User: The target is a UspA domain-containing protein from a Deltaproteobacteria bacterium: MIPQIKRILHPTDMSETAGKAFLYAASIAFRVGGLTTVLHVLDEGSPNTKLLLDAMLGTDGWEESRRNREAEVIREIRDKIEAFCMEATKGHPECSYLVDQIIVEVGHPVERILHHIEQGDADMVVMGSRGHGVLKETLLGSTSHRVLRRSPVPVLIVSQ
The starting design is a 91-residue minibinder: MSAESLAQPESWRLHFLFAKFLEKQGAKKEARRLKRLLRKLKRVERRLERAVKRGASPKRIARLERKLKKLRKKKAQAMIDAGKELRRRAA

Co-folded model of the target and the binder:
């Protein structure tokens, strides 16, 4: 059977290097006549997840925001990812418009990425080689390595 | 709590901007189709959100979820068809 590539999953950590990987995902989707799904997983085991959510709400925070309106915070994060995608494809708007979904979840990054693949949401994964806090000397970050090892579909690793 | 339970109904600014871009490129049929689907999606998403808040039956929630999934597939196909039209016009 000749593989069909119509749905591309792009896991992102919103880093500067993630912009390059997104551009490759968007470009491939445009050329093959497919779509990109952007996935951001807030690592439920990370202290930085709590700091990020607090920063997104601001230090003066609403009383309701501080009462853990997690769904509203996730919506704001999704809006920031949407703006990131628009900025990354500035000058080439047709690429950004082929984003089918932007999904923000709290969970384990590797498991959530694999889950979306197993649900049939992706024929291919495009992701960066490294994430936040990974040293430049490291060729492949732990998330990318673990996804590559376990993924049932092709994974394109975008360097640097 | 599961990662799926944290997902929210989306307002897709990118998709409405895509429809406006399609109009500017002369792909008015594709723009109208996409706008129609986006409006239907927003209505079903709001109905699902209200049903969950009111504690509607699992059967009603499941029906709305299936309708939403079906509409998302139609929207995805409309976007694919629109992308084909844009590529054809650029050639």
């Amino acid at each position: 059977m000749i593989p069909q590539i119509k749905r591309i999953l792009h896991p992102t950590d919103m880093s500067e290097t993630a912009g390059k990987a997104f551009l490759y995902a968007a470009s491939i989707a445009f050329r093959v006549g497919g779509l990109t799904t952007v996935l951001h997983v807030l690592d439920e085991g990370s202290p930085n997840t709590k700091l990020l959510l607090d920063a997104m709400l601001g230090t003066d925070g609403w009383e309701e925001s501080r009462r853990n309106r997690e769904a509203e915070v996730i919506r704001e994060i999704r809006d920031k990812i949407e703006a990131f995608c628009m900025e990354a494809t500035k000058g080439h708007p047709e690429c950004s418009y082929l984003v089918d979904q932007i999904i923000v979840e709290v969970g384990h990054p590797v498991e959530r990425i694999l889950h979306h693949i197993e649900q049939g949401d992706a024929d291919m994964v495009v992701m960066g080689s490294r994430g936040h806090g990974v040293l430049k000397e490291t060729l492949l970050g732990s998330t990318s390595h673990r996804v590559l090892r376990r993924s049932p579909v092709p994974v394109l690793i975008v360097s640097q | 709590m599961s990662a799926e339970s944290l997902a929210q109904p989306e307002s897709w600014r990118l998709h409405f901007l895509f429809a406006k871009f399609l109009e500017k490129q002369g792909a008015k049929k594709e723009a109208r189709r996409l706008k129609r689907l986006l409006r239907k999606l927003k209505r079903v998403e709001r109905r699902l959100e209200r049903a969950v808040k009111r504690g509607a039956s699992p059967k009603r929630i499941a029906r709305l979820e299936r309708k939403l999934k079906k509409l998302r597939k139609k929207k995805a196909q409309a976007m694919i068809d629109a992308g084909k039209e844009l590529r054809r016009r650029a050639a």
Where does it sit?

Model: Binder helix 1 lies against target E82, M86 and Y97, helix 3 covers target F30, L35 and D100, and the N-terminal loop reaches target R78 and E105. All structures and outcomes here come from computing and comparing predicted complexes, not from measurement.

User: What do A3G, S11D and K75M do to the binder?

Model: In the loop, A3 touches target E105 and R112, and S11 grazes target E82. K75, in helix 3, makes a salt bridge and a hydrogen bond with target D100. Predicted binding is far weaker, so the start remains the reference. The candidate cannot be placed reliably; losing the lysine's charge pair is one possible cause.

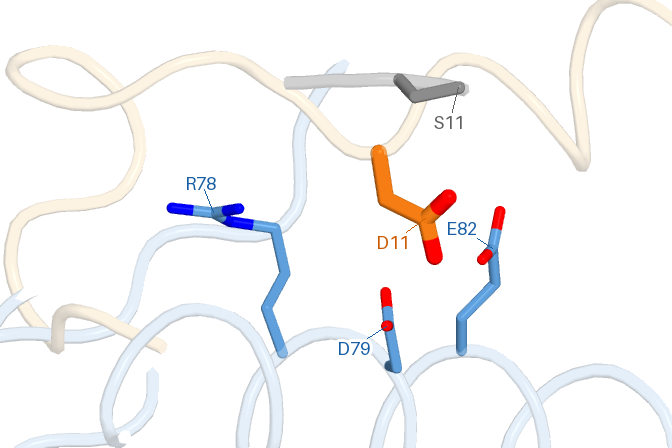
S11D overlaid on the earlier pose near target R78, D79 and E82, with the old side chain gray, the new orange and target residues blue. Throughout, dashed lines are the polar contacts of just the one model drawn; the text follows the consensus of the predictions, so the two can differ.

User: And L6M with L14R?

Model: Loop residue L6 has no lasting contact, while L14 in helix 1 rests against target E82, M86 and Y97. The modelled interface improves, making this the reference. M6 stays free, but R14 forms a salt bridge with target E82 and bonds to the target V99 backbone. Arginine probably suits this spot by combining a greasy stem with a charged tip.

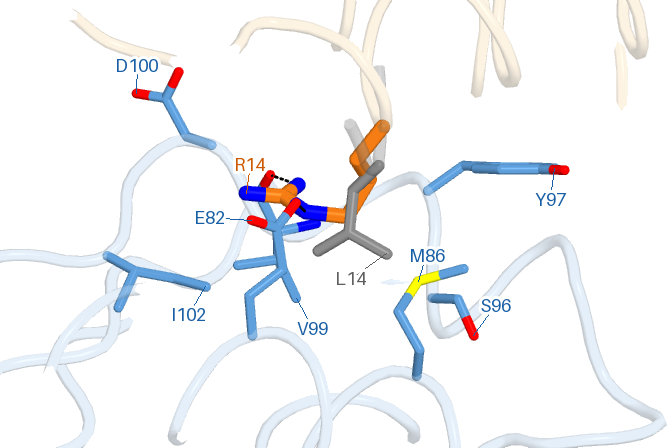
L14R among target E82, M86 and V99.

User: What about A7S and R14I?

Model: Loop residue A7 is unengaged, and R14 holds target E82 and V99. This candidate is less likely to bind, by the model, and is dropped. I14 meets target M86, S96 and Y97, which apparently cannot make up for the salt bridge.

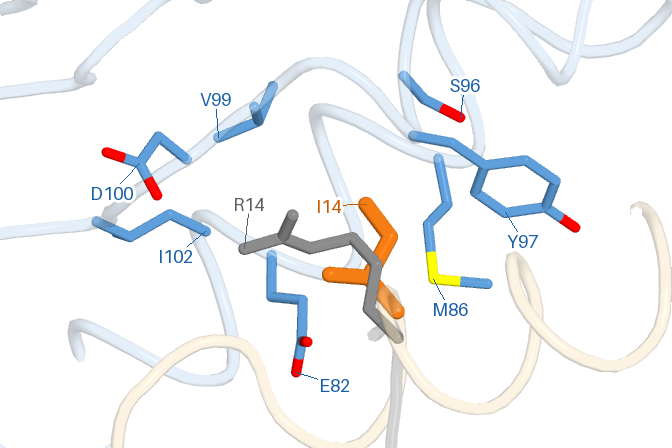
R14I beside target E82, M86 and Y97.

User: Suppose R14I comes with P9F and K73R?

Model: Besides R14's contacts, the P9 backbone bonds to target R78; K73 in helix 3 is free. Predicted binding is weaker than the reference's. The binder shifts, with F9 against target R75, and the missing salt bridge is again a plausible cause.

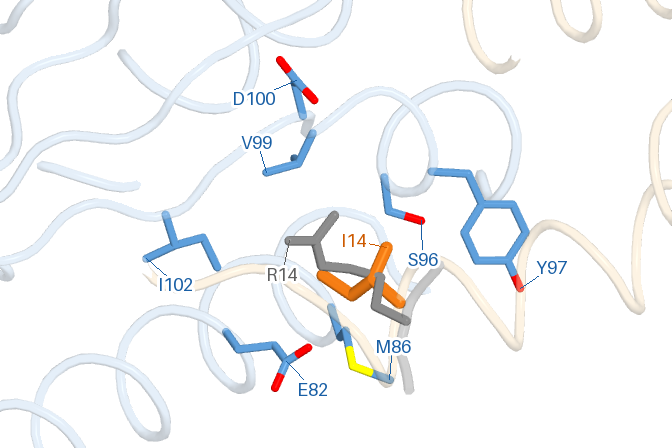
R14I near target E82, S96 and Y97.

User: How do A7S and G83M fare?

Model: A7 has no partner, and G83 in helix 3 skims target L98. Predicted binding is essentially unchanged, so the reference stays. M83 settles against that leucine, but lost contacts with target F30, P93 and D100 may offset the gain.

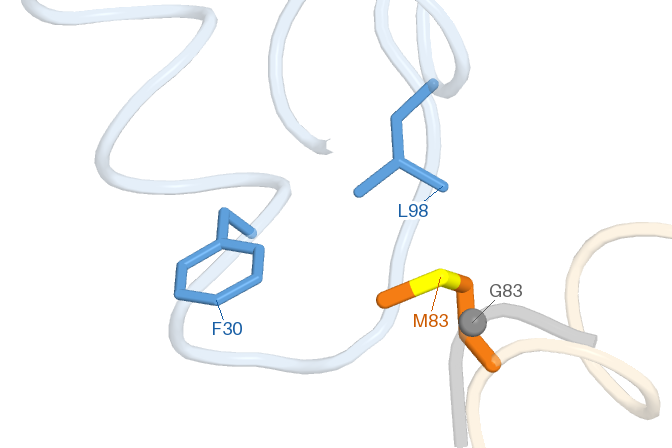
G83M with target F30 and L98.

User: What of R14A, L17R, A76G and I80N?

Model: R14 pairs with target E82, L17 touches target Y97, and I80 and, faintly, A76 meet target L35. The modelled interface deteriorates sharply, leaving no dependable pose. Removing a salt bridge and nonpolar contacts from two helices probably costs too much, though no single change can be blamed.

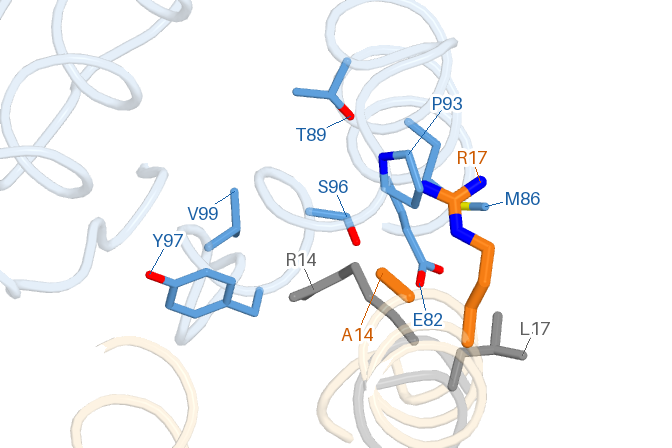
R14A and L17R near target E82, M86 and Y97.

User: And R14E, L17V, F21R and R87G?

Model: R14 bridges to target E82, L17 and F21 lie against target Y97, and R87 holds target F30. Predicted binding is far weaker. In a shifted pose, E14 touches target M86, R21 grazes target P93, and V17 and G87 disengage. An acid near target E82 and less cover for the tyrosine may both hurt.

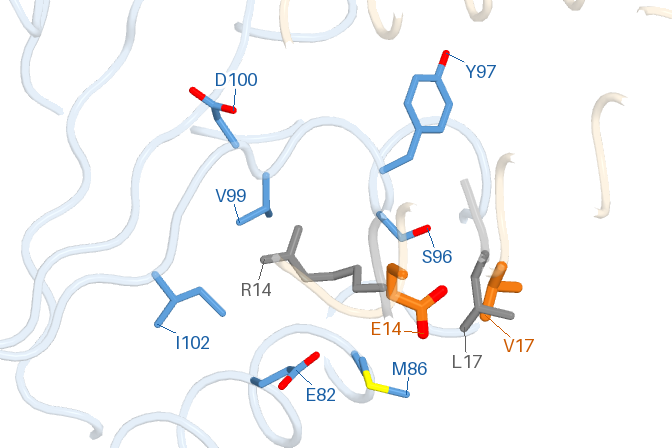
R14E and L17V by target E82, M86 and Y97.

User: What happens with S11D, F18Q, K75Y and A76F?

Model: S11 brushes target E82, F18 lies on target Y97 and L98, and K75 pairs with target D100, with A76 close by. The candidate is much less likely to bind, by the model. Its placement is uncertain, but two bulky rings beside that aspartate could crowd it while removing its charge partner.

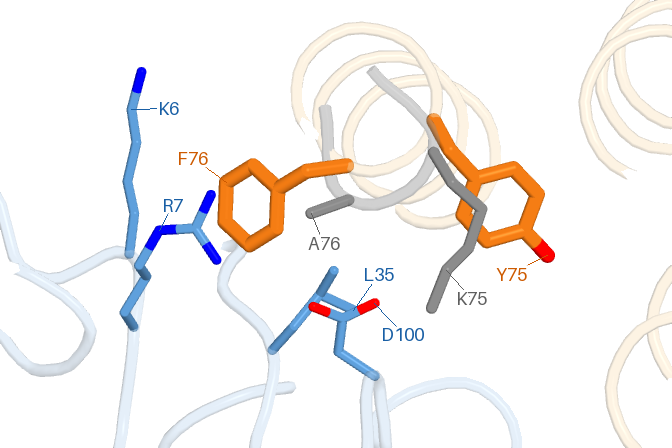
A76F and K75Y near target R7, L35 and D100.

User: How about K69A, R72D, I80F and L86Q?

Model: Along helix 3, K69 and R72 lightly touch target Q119 and Q101 respectively, I80 meets target L35, and L86 is free. The modelled interface deteriorates. F80 spreads across target K6, R7, G34 and L35, and Q86 reaches target F30, but the binder moves and R14 leaves target M86. The larger ring may disturb its seating.

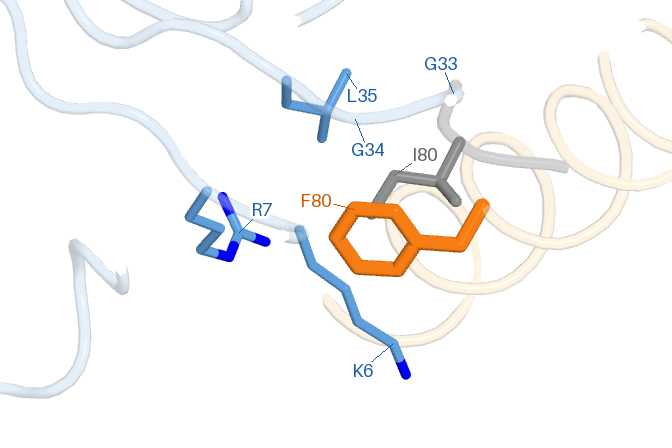
I80F with target K6, R7 and L35.

User: What do L17A and K84E give?

Model: L17 touches target Y97, and K84 in helix 3 sits near the similarly charged target K6. Predicted binding holds about level, and neither change is kept. A17 still reaches the tyrosine and E84 forms a salt bridge with the lysine, so the contacts do not explain the lack of gain.

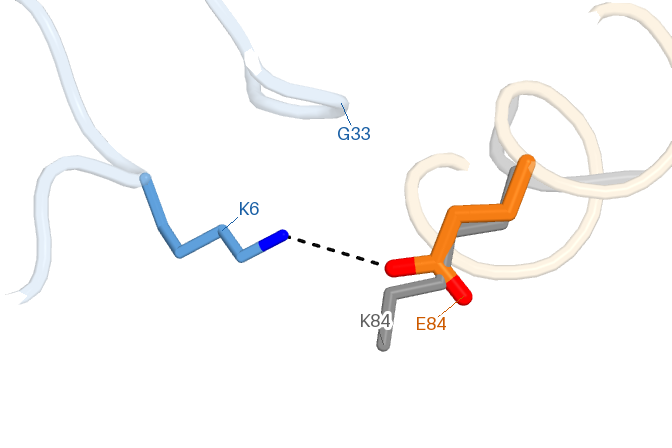
K84E beside target K6 and G33.

User: And A7S, P9F and K84Q?

Model: A7 is free, the P9 backbone bonds to target R78, and K84 neighbours target K6. Predicted binding is stronger, and this becomes the reference. S7 meets target A71, I74 and R78, F9 keeps the backbone bond, and Q84 bonds to the target G33 backbone. A better seated loop and less charge repulsion could both contribute.

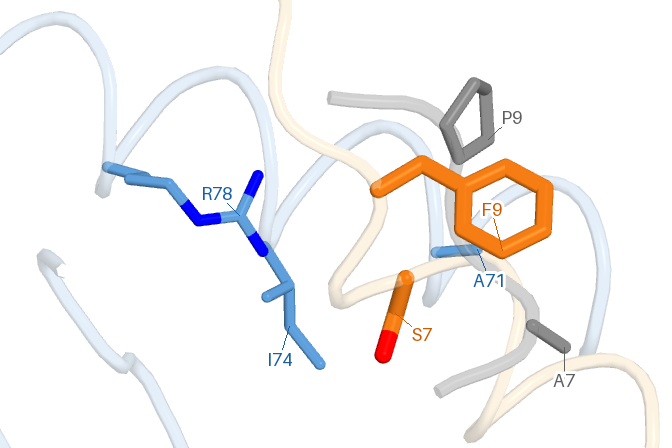
A7S and P9F near target A71, I74 and R78, with the old binder overlaid on the new pose.

User: What follows from E4N, E10Q, R13K and K73R?

Model: Only E10 makes contact, faintly, at target R78, Q101 and I102. This candidate is more likely to bind, by the model, and takes over as the reference. N4 and Q10 bond to the target backbone at V106 and I102, binder S7 moves to target E105, R73 grazes target Q119, and K13 is free. Neutral amides may let the loop follow this strand, whose glutamate could repel an acid.

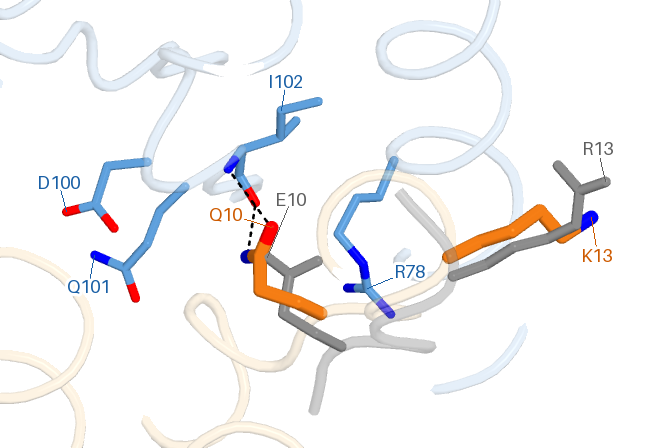
E10Q and R13K with target R78, Q101 and I102.

User: What about L17F and E49Q?

Model: L17 rests on target Y97, and E49 in helix 2 pairs with target R75. Predicted binding weakens. F17 hardly reaches the tyrosine and Q49 loses the salt bridge; either could be responsible.

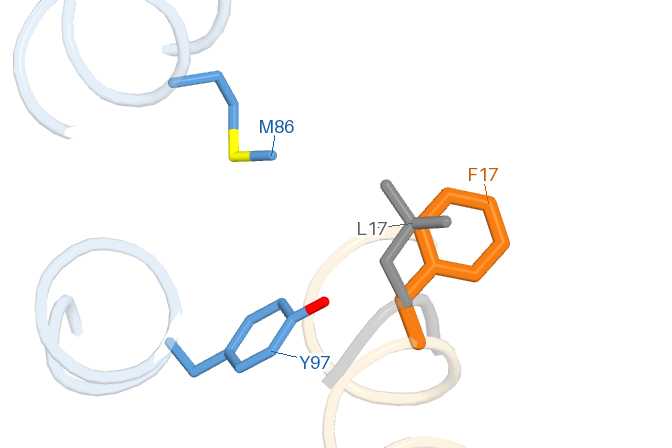
L17F beside target M86 and Y97.

User: And R14K, F21R, K69Y and A76I?

Model: R14 grips target E82 and V99, F21 touches target Y97, K69 bonds to target Q119, and A76 skims target D100. The modelled interface deteriorates greatly, with no trustworthy placement. Keeping a positive charge at position 14 is not enough here, perhaps because an aromatic contact goes and position 76 grows.

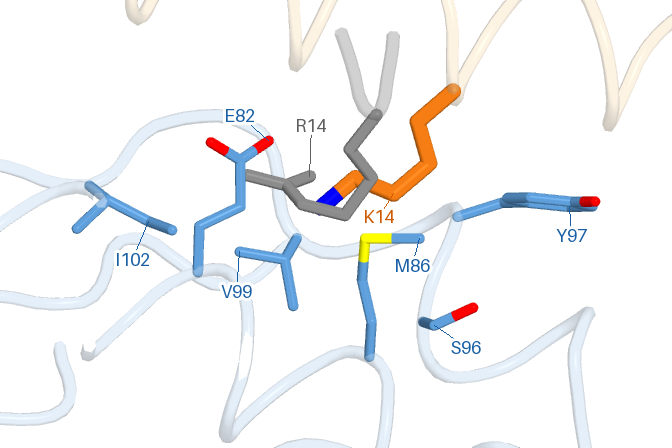
R14K among target E82, M86 and V99.

User: How do A3R, F9E, V52D and Q84I compare?

Model: A3 touches target E70, the F9 backbone bonds to target R78, V52 in helix 2 has no target partner, and Q84 now only brushes target G33. Predicted binding is much weaker. I84 keeps that faint touch, but R3, E9 and D52 make no lasting contact. The new charges may unseat the loop.

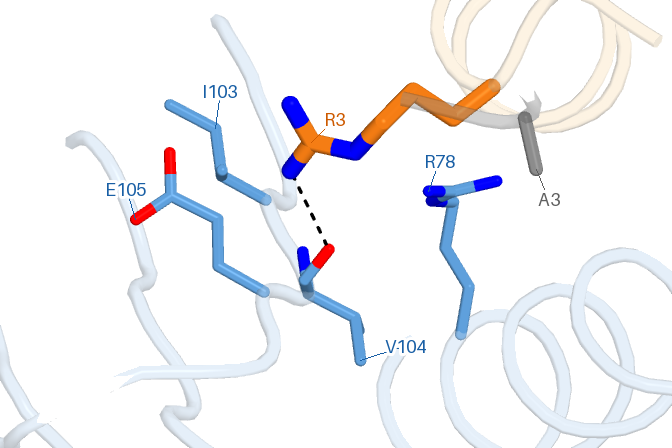
A3R near target R78, I103 and E105, with the old binder overlaid on the new pose.

User: What of F9I, R14H, K75Y and A76S?

Model: F9 bonds to target R78, R14 and K75 form salt bridges with target E82 and D100, and A76 lies near the latter. By the model, this candidate is far less likely to bind. I9 keeps its bond, H14 and S76 hydrogen-bond to the two acids, and Y75 only grazes the aspartate. Neutral bonds seem poor substitutes for the charge pairs.

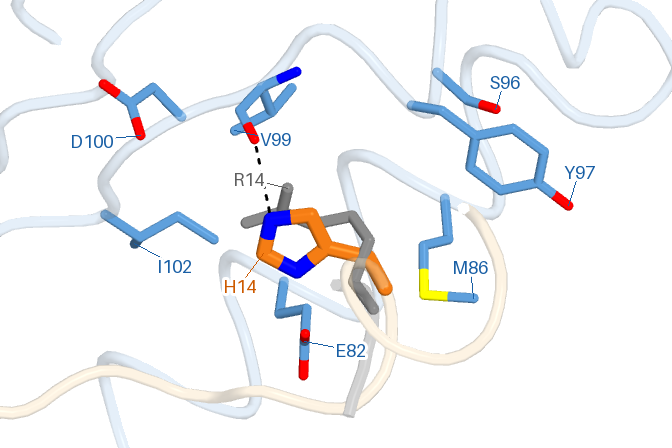
R14H with target E82, M86 and V99.

User: And N4E, H15E, I80R and G83L?

Model: N4 lies along target E105 and V106, H15 bonds to the target D100 backbone, I80 meets target L35, and G83 skims target L98. The modelled interface deteriorates badly. E4 pairs with target R112 and L83 meets target L98, but E4, E15 and R80 sit by target E105, D100 and K6 respectively, suggesting repulsion between like charges.

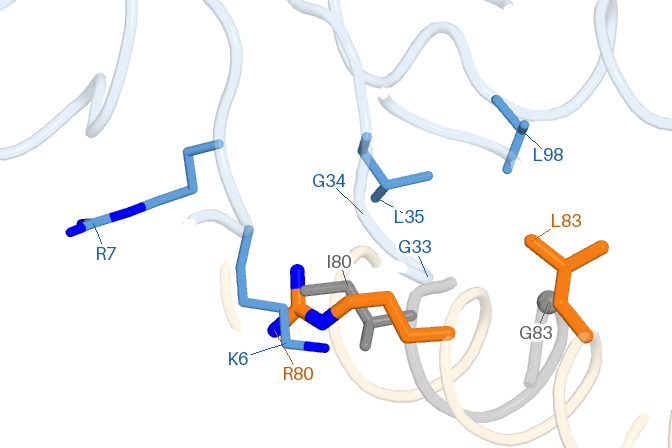
I80R and G83L near target K6, L35 and L98.

User: What do A3L, Q8R and Q10R do?

Model: A3 touches target E70, while Q8 and Q10 hydrogen-bond to target Q101 and I102. Predicted binding is far weaker. L3 and R8 lose contact, R10 merely brushes target E82, and binder S7 releases target E105. The glutamines probably fit this strand better than longer, charged arginines.

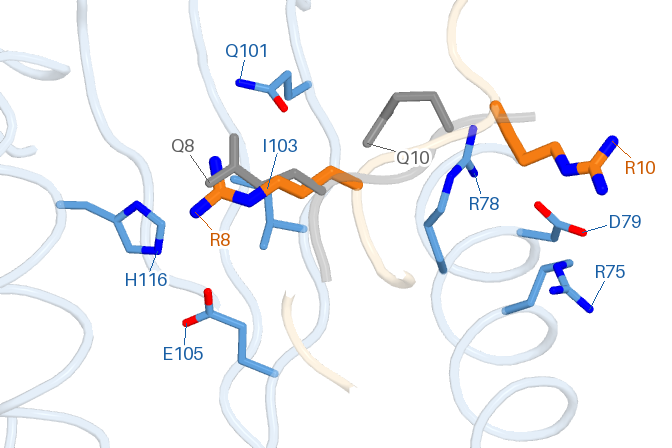
Q10R and Q8R near target R78, Q101 and I103.

User: Which design is best overall, and what does this target want?

Model: The best carries E4N, L6M, A7S, P9F, E10Q, R13K, L14R, K73R and K84Q, and its predicted binding is far stronger than the start's, with a confidently modelled interface: MSANSMSQFQSWKRHFLFAKFLEKQGAKKEARRLKRLLRKLKRVERRLERAVKRGASPKRIARLERKLKKLRRKKAQAMIDAGQELRRRAA

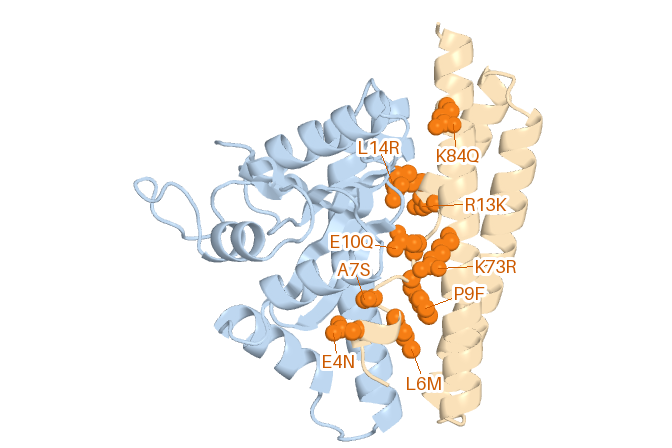
The whole final complex, with the target pale blue, the binder pale orange and changed side chains as orange spheres.

Changes came in groups, so individual roles are inferred. The predictions favor arginine at binder position 14 for target E82 and V99, lysine at 75 and histidine at 15 for target D100, and possibly glutamate at 49 for target R75. They favor nonpolar side chains at 17, 18 and 21 around target Y97, and at 79 and 80 against target L35. In the loop, they favor neutral polar residues at 4, 7, 8 and 10 to bond along target Q101 to V106. They argue against new charges in that loop, bulk at 76, charged replacements for the nonpolar contacts, and giving up the salt bridges to target E82 and D100.